Mutations in a nanobody designed against a RepA-like cysteine endopeptidase

The target was a RepA-like cysteine endopeptidase from rosids: MGTNNRVFGFWAFSSIAAVEGLTKISGNNLVSLSEQQLVDCTSGCKPGRITEAFDYIIKHNGISPDSEYPYQAKPGQCHNARPAIMIKRYEMVPSNNESALLDAVSRHPISVDIDAKMDSFRYYKEGVLDSRDCGTEVNHAVALVGYGVTDDGIKYWLAKNSWGENWDEKGYIRLRRMVDNWPEGTCGLAQYAYYPVV

The starting nanobody, numbered sequentially along its chain, was: QVQLQESGGGLVQAGGSLRLSCAASGSIAGIKTMGWYRQAPGKEREQVAGINILGITLYADSVKGRFTISRDNDTVYLQMNSLKPEDTAVYYCAAGKLFGFDDEEDFDYWGQGTQVTVSS

Computed backbone of the complex, before any changes:
């Protein structure tokens, strides 16, 4: 676990987290959805994009439960499985605009690309990761699932990462929010942000 | 109209435990986030813990590892272990229609509060 910062299919995990969140918000039971289906049926082992994941779900009339298409941590052959959840489209949050991003995150989870190369991100354990501790050349994807403020007034985004429950704060990281003169956002999180629509 | 009812406060010795409960009633369908705040005499209200409908939890650094927030339908709980005198405060339950944990901005409904007193 500890030093392995790369989980196969991070873009699929980010996209699935957003779709799962949307389902729960709509009043339905939370159903775990298949990241493996996205891996097998789009980019395989190459890094994919959040937009390709959503395009697949739209084009193939949905995404299947994880129980019917389990995660294998390696590329497999794309196969049919009964879809559980459909989306109509996806939207991009205006780039480099954390106010627009805040409005979006306040209503539903958002898939974002981030720069996770820096040791401060890779070995994050706790606290709020500051904008000066990571770059803005995106190479990873997470889901923004909330936001808040610390006791001493530091605003943050709450991000769900795909590196397992034992990394960081049980698979979540707090990223500094609304940093002055930093339009890309901490770790570039405001550059490429997307959400599904039903 | 959402009503929040706290219970479980009281007096406890340092190192002890308490469990707070908050039952939500009324028009609760739109509630996305619930949480616990506390206010000690002469201080501003501060966040203790939060939980959203996705099961995502958040804790103030001062209580991490000692407090656990959980949710069972329309009731939220705060298990407080290893209590310290500095945890003495009135604890408020809060609920909001947004996913944020920025207290007054994101929380639309507040309970009456329950006193927690930790003696040394």
């Amino acid at each position: 676990m500890g030093t392995n910062n790369r989980v196969f299919g991070f873009w699929a995990f980010s996209s699935i987290a957003a779709v799962e969140g949307l389902t729960k918000i709509s009043g339905n039971n939370l159903v775990s959805l298949s990241e493996q289906q996205l891996v097998d049926c789009t980019s395989g082992c190459k890094p994919g994009r959040i937009t390709e994941a959503f395009d697949y779900i739209i084009k193939h009339n949905g995404i299947s439960p994880d129980s019917e298409y389990p995660y294998q941590a390696k590329p497999g052959q794309c196969h049919n499985a009964r879809p559980a959840i459909m989306i109509k489209r996806y939207e991009m949050v205006p780039s480099n605009n954390e106010s627009a991003l805040l409005d979006a995150v306040s209503r539903h989870p958002i898939s974002v690309d981030i720069d996770a190369k820096m040791d401060s991100f890779r070995y994050y354990k706790e606290g709020v990761l500051d904008s000066r501790d990571c770059g803005t050349e995106v190479n990873h994807a997470v889901a923004l699932v909330g936001y808040g403020v610390t006791d001493d007034g530091i605003k943050y985004w709450l991000a769900k990462n795909s590196w397992g429950e034992n990394w960081d704060e049980k698979g979540y990281i707090r990223l500094r929010r609304m940093v002055d003169n930093w339009p890309e956002g901490t770790c570039g999180l405001a550059q490429y942000a997307y959400y599904p629509v039903v | 109209q959402v009503q929040l009812q706290e219970s479980g406060g009281g007096l406890v010795q340092a190192g002890g435990s308490l469990r707070l409960s908050c039952a939500a009633s009324g028009s609760i369908a739109g509630i996305k986030t619930m949480g616990w705040y506390r206010q000690a005499p002469g201080k501003e209200r501060e966040q203790v813990a939060g939980i959203n409908i996705l099961g995502i939890t958040l804790y103030a650094d001062s209580v991490k590892g000692r407090f656990t927030i959980s949710r069972d339908n329309d009731t939220v709980y705060l298990q407080m272990n290893s209590l310290k005198p500095e945890d003495t405060a009135v604890y408020y339950c809060a609920a909001g229609k947004l996913f944020g944990f920025d207290d007054e901005e994101d929380f639309d409904y507040w309970g009456q509060g329950t006193q927690v007193t930790v003696s040394s």

All structures and binding outcomes described here came from computational prediction, and none was measured.

Where F was changed to I at position 101, in CDR3, the binder's predicted affinity slipped. F101 had formed a backbone-to-backbone hydrogen bond with target Y147, whereas the variant could not be placed reliably. Isoleucine has the same backbone groups, but its branch close to the main chain may have disturbed the loop that presented them. The starting design remained the parent.

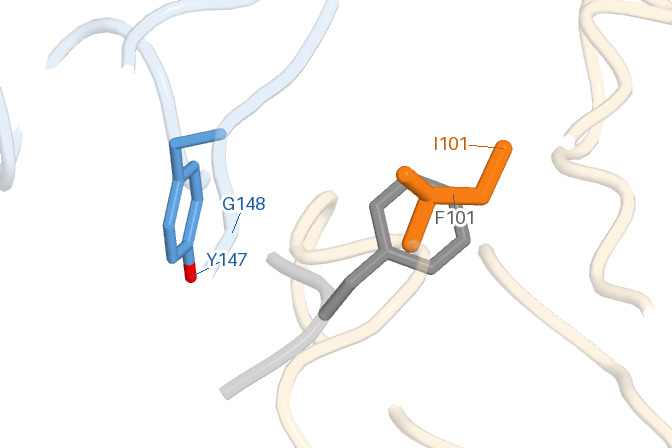
F to I at position 101 near target Y147 and G148, with the old side chain in gray, the new one in orange and target residues in blue. Only one of the repeated predictions is pictured each time, with dashes for its possible hydrogen bonds; the discussion ignores those that don't recur across predictions.

For L to Q at position 54 together with G to L at position 100, predicted binding moved sharply downward. L54, in CDR2, had rested against target G21 and K24, and G100, in CDR3, had grazed target Y147. No dependable complex emerged. Either added polarity at 54 or added bulk at 100 could have been responsible, and neither mutation was kept.

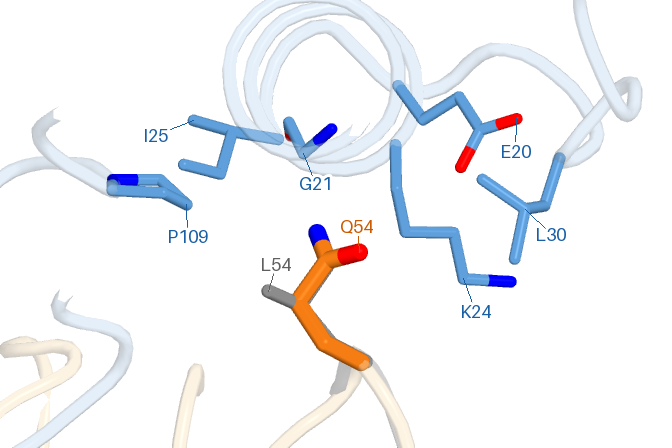
L to Q at position 54, overlaid on the parent's pose, near target G21, K24, I25 and P109.

In this binder, N to R at position 52 greatly reduced predicted binding. N52, in CDR2, had hydrogen-bonded to the backbone of target V145, and with arginine the binder's position became uncertain. A short amide could reach the target's main chain at close range, where a long, charged side chain probably did not fit. N52 was retained.

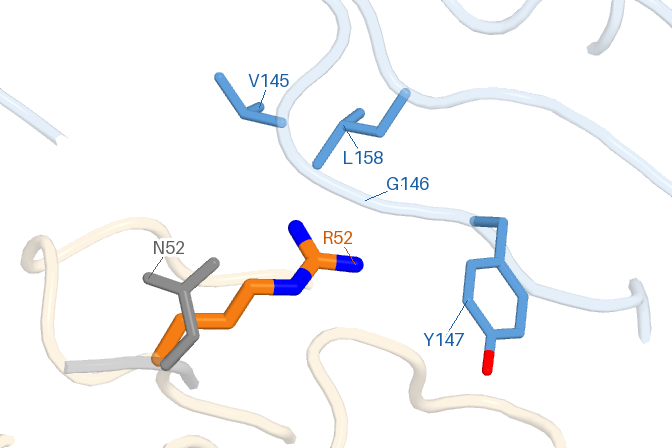
N to R at position 52 beside target V145, G146, Y147 and L158.

Following I to V at position 56 and E to S at position 105, the binder was predicted to bind much more tightly. V56, in CDR2, met the same hydrophobic target residues as I56, namely V145, L158 and Y172. Position 105, in CDR3, made no consistent contact in either form. Framework D61 gained a backbone hydrogen bond to target D151, although their like charges also came close. The binder may have settled differently, but the gain could not be assigned to either mutation. This variant became the parent.

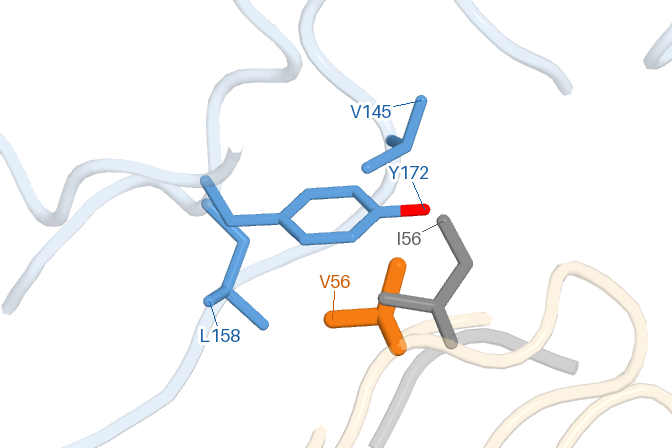
I to V at position 56 with target V145, L158 and Y172.

The predicted consequence of F to E at position 99 with D to W at position 102 was severely weakened binding. In CDR3, F99 had lain against target I25, S106, R107, H108 and P109, with a backbone hydrogen bond to S106. D102 had contacted target Y147 and G148 and formed a salt bridge with R177. The variant, which had no well-defined binding mode, was discarded. Placing a charge in the ring's site and removing the salt-bridging acid were both plausible causes.

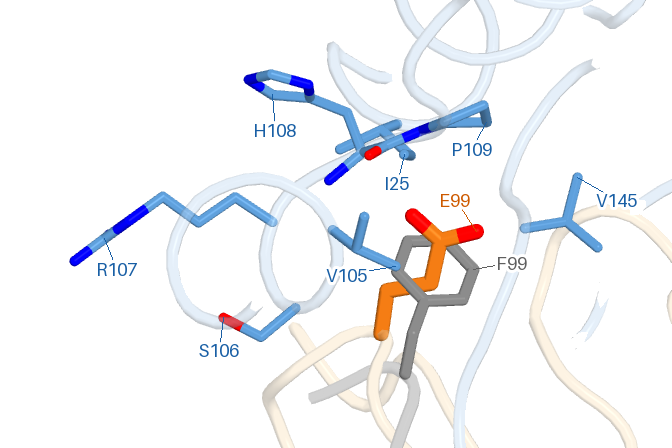
F to E at position 99 among target I25, S106, R107, H108 and P109.

Where V to N at position 56 was combined with L to F at position 98, predicted affinity fell steeply. N56 still met target V145 and Y172 and hydrogen-bonded to the latter, but lost L158. F98, in CDR3, touched target S106 as leucine had, and binder S62 gained a backbone hydrogen bond to target D151. The new bonds may have been poor compensation for an amide on a hydrophobic patch, though the larger residue at 98 could also have contributed. The parent was unchanged.

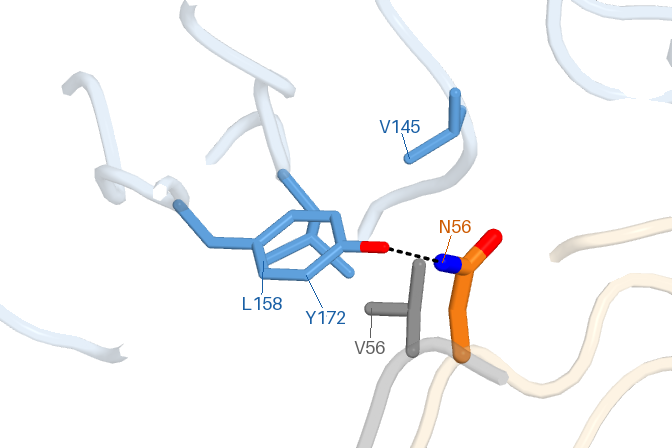
V to N at position 56 with target V145, L158 and Y172.

For A to Y at position 29, predicted binding showed essentially no shift in either direction. A29, in CDR1, had made no lasting contact, and the tyrosine only brushed target I25 and S26. This peripheral position apparently had room for a ring but offered it little surface to bury. The mutation was not adopted.

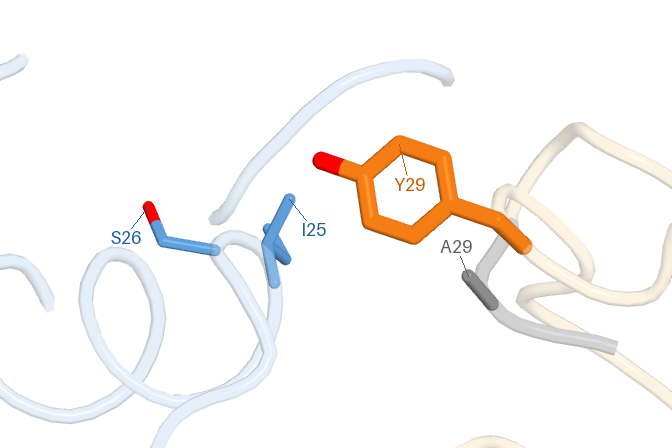
A to Y at position 29 near target I25 and S26.

In this binder, I to T at position 53 markedly reduced predicted binding. I53, in CDR2, had nestled against K24 and I25 on a target helix, and threonine scarcely reached them. Both side chains are beta-branched, so the loss probably reflected the smaller size and greater polarity of threonine against isoleucine and the hydrocarbon stem of lysine. I53 stayed.

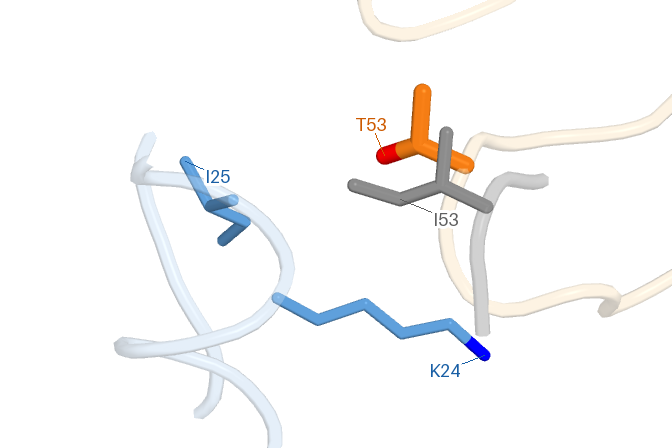
I to T at position 53 beside target K24 and I25.

Following V to L at position 56, the binder was expected to hold the target less tightly. Leucine contacted target V145, L158 and Y172 just as valine had, so the contacts did not explain the decline. The patch may have suited a compact, beta-branched shape, and valine was kept.

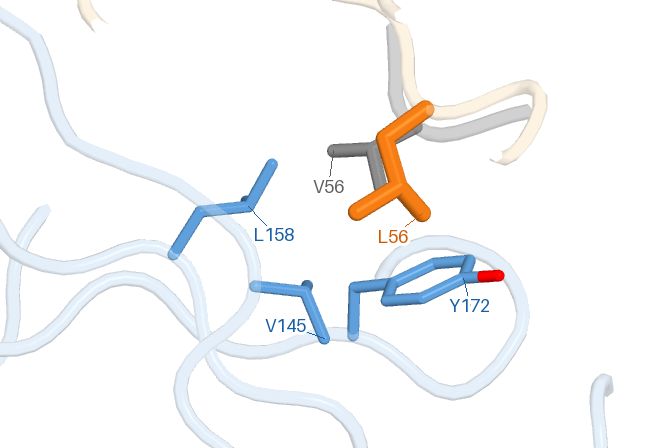
V to L at position 56 with target V145, L158 and Y172.

The computed consequence of L to Y at position 54 with F to Y at position 99 was much weaker binding. In the parent, L54 had touched target K24 and V145, while F99 occupied its site between target I25 and residues 106 to 109. The variant found no credible placement and was dropped. Each mutation introduced a hydroxyl that would be costly to bury without a partner, but their effects were not separated.

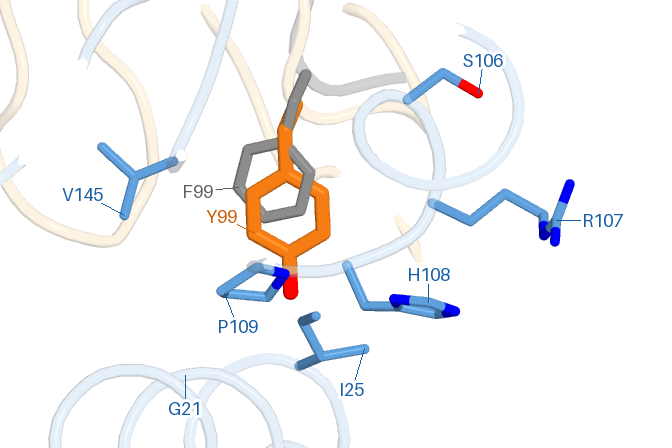
F to Y at position 99, overlaid on the parent's pose, with target I25, S106, R107, H108 and P109.

Where L was changed to I at position 98, predicted affinity climbed. Both residues leaned on target S106, leaving no new contact to account for the gain. Beta-branching may have steadied CDR3 next to F99 or improved the local fit. This variant became the parent.

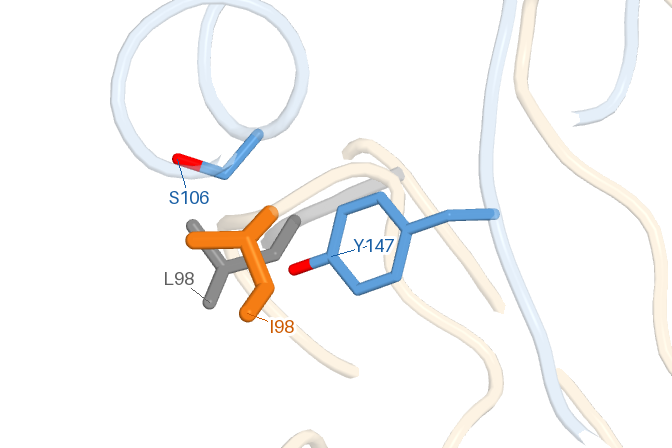
L to I at position 98 near target S106 and Y147.

For L to F at position 58 with F to M at position 101, predicted binding stayed about level. F58, in CDR2, made fuller contact with target Y156 than the glancing one of leucine, and M101 preserved the backbone hydrogen bond to target Y147. Unlike the earlier isoleucine, methionine has no branch near the backbone, which may explain its tolerance, although opposing effects of the two mutations could have cancelled. Neither was carried forward.

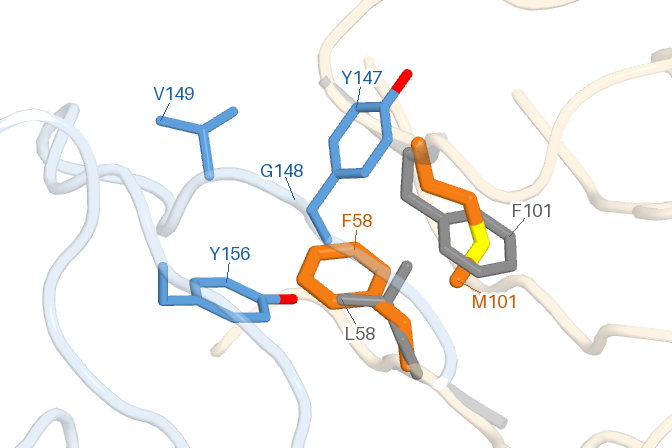
F to M at position 101 and L to F at position 58, with target Y147, G148, V149 and Y156.

In this binder, L to V at position 54 with L to M at position 58 lowered predicted binding. L54 had lain against target G21, K24, P109 and V145, whereas valine only skimmed G21 and V145. Position 58 remained in marginal contact with target Y156. An underfilled site at 54 was the likelier explanation, though it was not tested alone. The parent was retained.

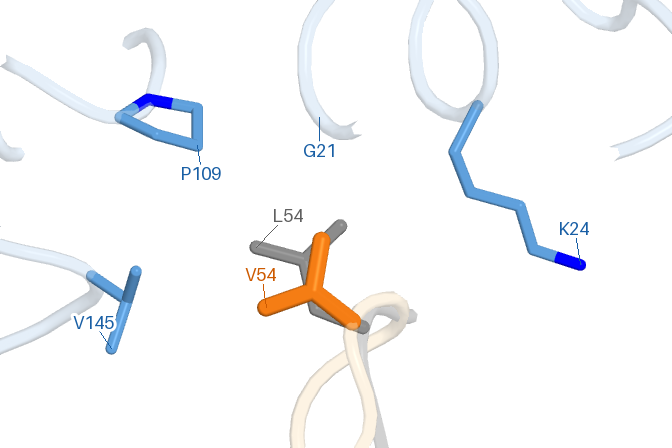
L to V at position 54 among target G21, K24, P109 and V145.

Following I to E at position 53 and G to Y at position 100, the binder was predicted to bind far less tightly. I53 had covered target K24 and I25, and G100 had lightly touched target Y147, but the variant gave no trustworthy complex. Glutamate might have paired with K24, yet it removed a hydrophobic side chain, while tyrosine may have crowded the space beside Y147. Both mutations were discarded.

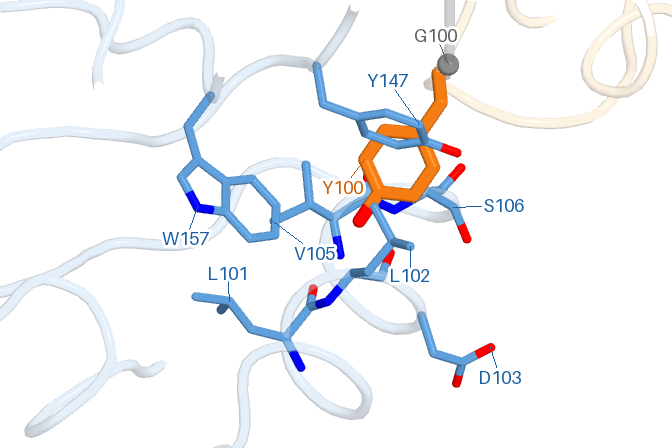
G to Y at position 100, overlaid on the parent's pose, near target V105, S106, Y147 and W157.

The predicted consequence of G to F at position 100 with D to N at position 102 was greatly weakened binding. The parent's glycine had sat at the edge of target Y147, and its aspartate had paired with target R177. The variant's orientation could not be established, and it was not kept. Asparagine retained the shape of aspartate without its charge, but this was also another large replacement for G100, so the cause remained ambiguous.

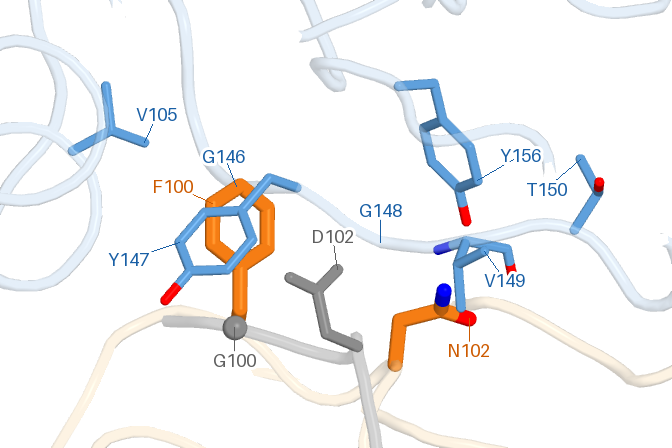
D to N at position 102 and G to F at position 100, overlaid on the parent's pose, near target V105, Y147, G148 and V149.

Where D was changed to Y at position 102, predicted affinity dropped sharply. Tyrosine contacted target Y147, G148 and additionally V149, but the salt bridge to R177 was gone. Elsewhere, binder D61 paired with target R174, and F99 gained contact with target P109 and V145. However, binder N52 lost its hydrogen bond to target V145, V56 left target L158, and I98 left target S106. This single mutation suggested that the aspartate helped align the whole interface, and D102 was retained.

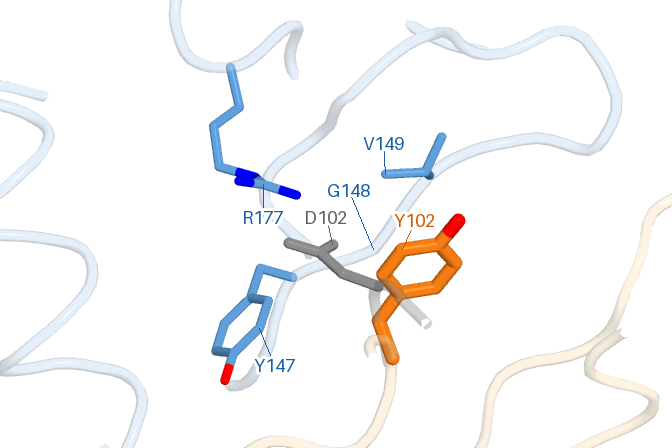
D to Y at position 102 with target Y147, G148, V149 and R177.

For L to Y at position 58 with D to S at position 102, predicted binding turned steeply downward. Y58, like leucine, only grazed target Y156. S102 kept contact with target G148 but lost Y147 and the salt bridge to R177, and binder R71 came near the like charge of target K24. The result was consistent with a need for the acid at 102, although Y58 may have contributed. The parent was unchanged.

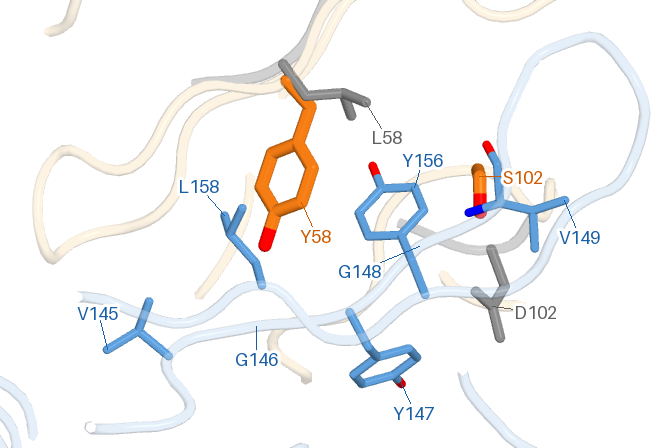
D to S at position 102 and L to Y at position 58, near target Y147, G148, Y156 and L158.

In this binder, L to F at position 54 with L to V at position 58 boosted predicted binding. F54 kept the contacts with target G21, K24, P109 and V145 and extended to I25, while V58 lightly touched target Y156 and L158. Binder F99 gained a backbone-to-backbone hydrogen bond with target Y147, and F101 came against target L158. A nonpolar ring may have filled the site at 54 more completely, but the smaller residue at 58 could have shared in the effect. Both mutations were kept.

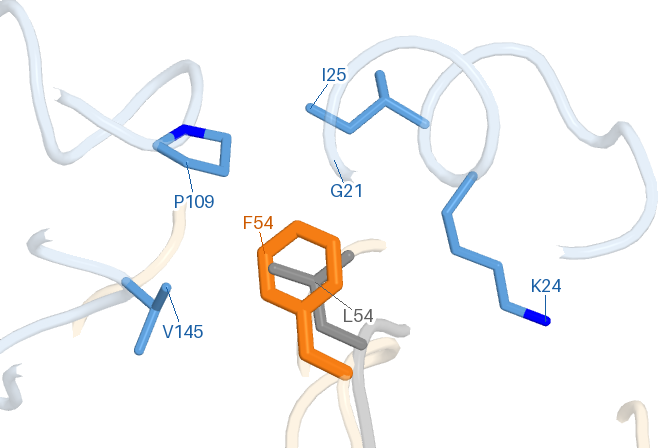
L to F at position 54 among target G21, K24, I25, P109 and V145.

This variant was the best overall, with a confidently modelled interface and much stronger predicted binding than the starting design. It carried F54, V56, V58, I98 and S105, and its sequence was: QVQLQESGGGLVQAGGSLRLSCAASGSIAGIKTMGWYRQAPGKEREQVAGINIFGVTVYADSVKGRFTISRDNDTVYLQMNSLKPEDTAVYYCAAGKIFGFDDESDFDYWGQGTQVTVSS

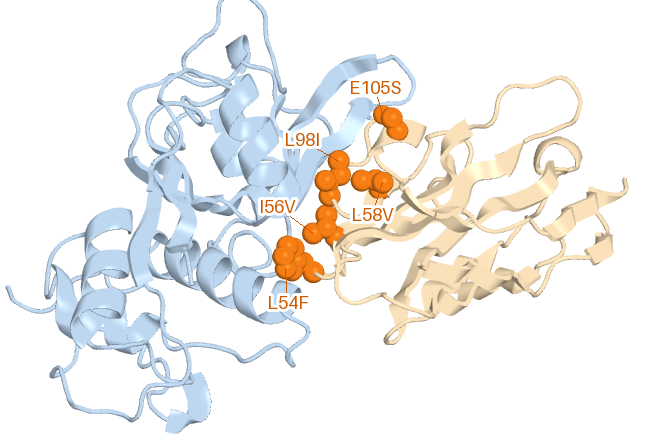
The final complex, with the target in pale blue, the binder in pale orange and side chains differing from the start as orange spheres.

The predictions favored a binder that gripped the target with CDR2 and CDR3. In CDR2, they favored a short amide at 52 for the backbone of target V145, isoleucine at 53 against target K24 and I25, a large nonpolar residue at 54 between that helix and target P109 and V145, and compact valine at 56 against target L158 and Y172. In CDR3, they favored isoleucine at 98 beside target S106, phenylalanine at 99 against target I25 and residues 106 to 108, glycine at 100, phenylalanine or perhaps methionine at 101 with its backbone bonded to target Y147, and aspartate at 102 for target R177.

The predictions argued against arginine at 52, threonine at 53, leucine at 56, isoleucine at 101 and tyrosine at 102. Less directly, because the evidence came from paired mutations, they disfavored polar groups at 54, 56 and 99, a smaller residue at 54, any bulky replacement for G100, and other ways of removing the charge at 102.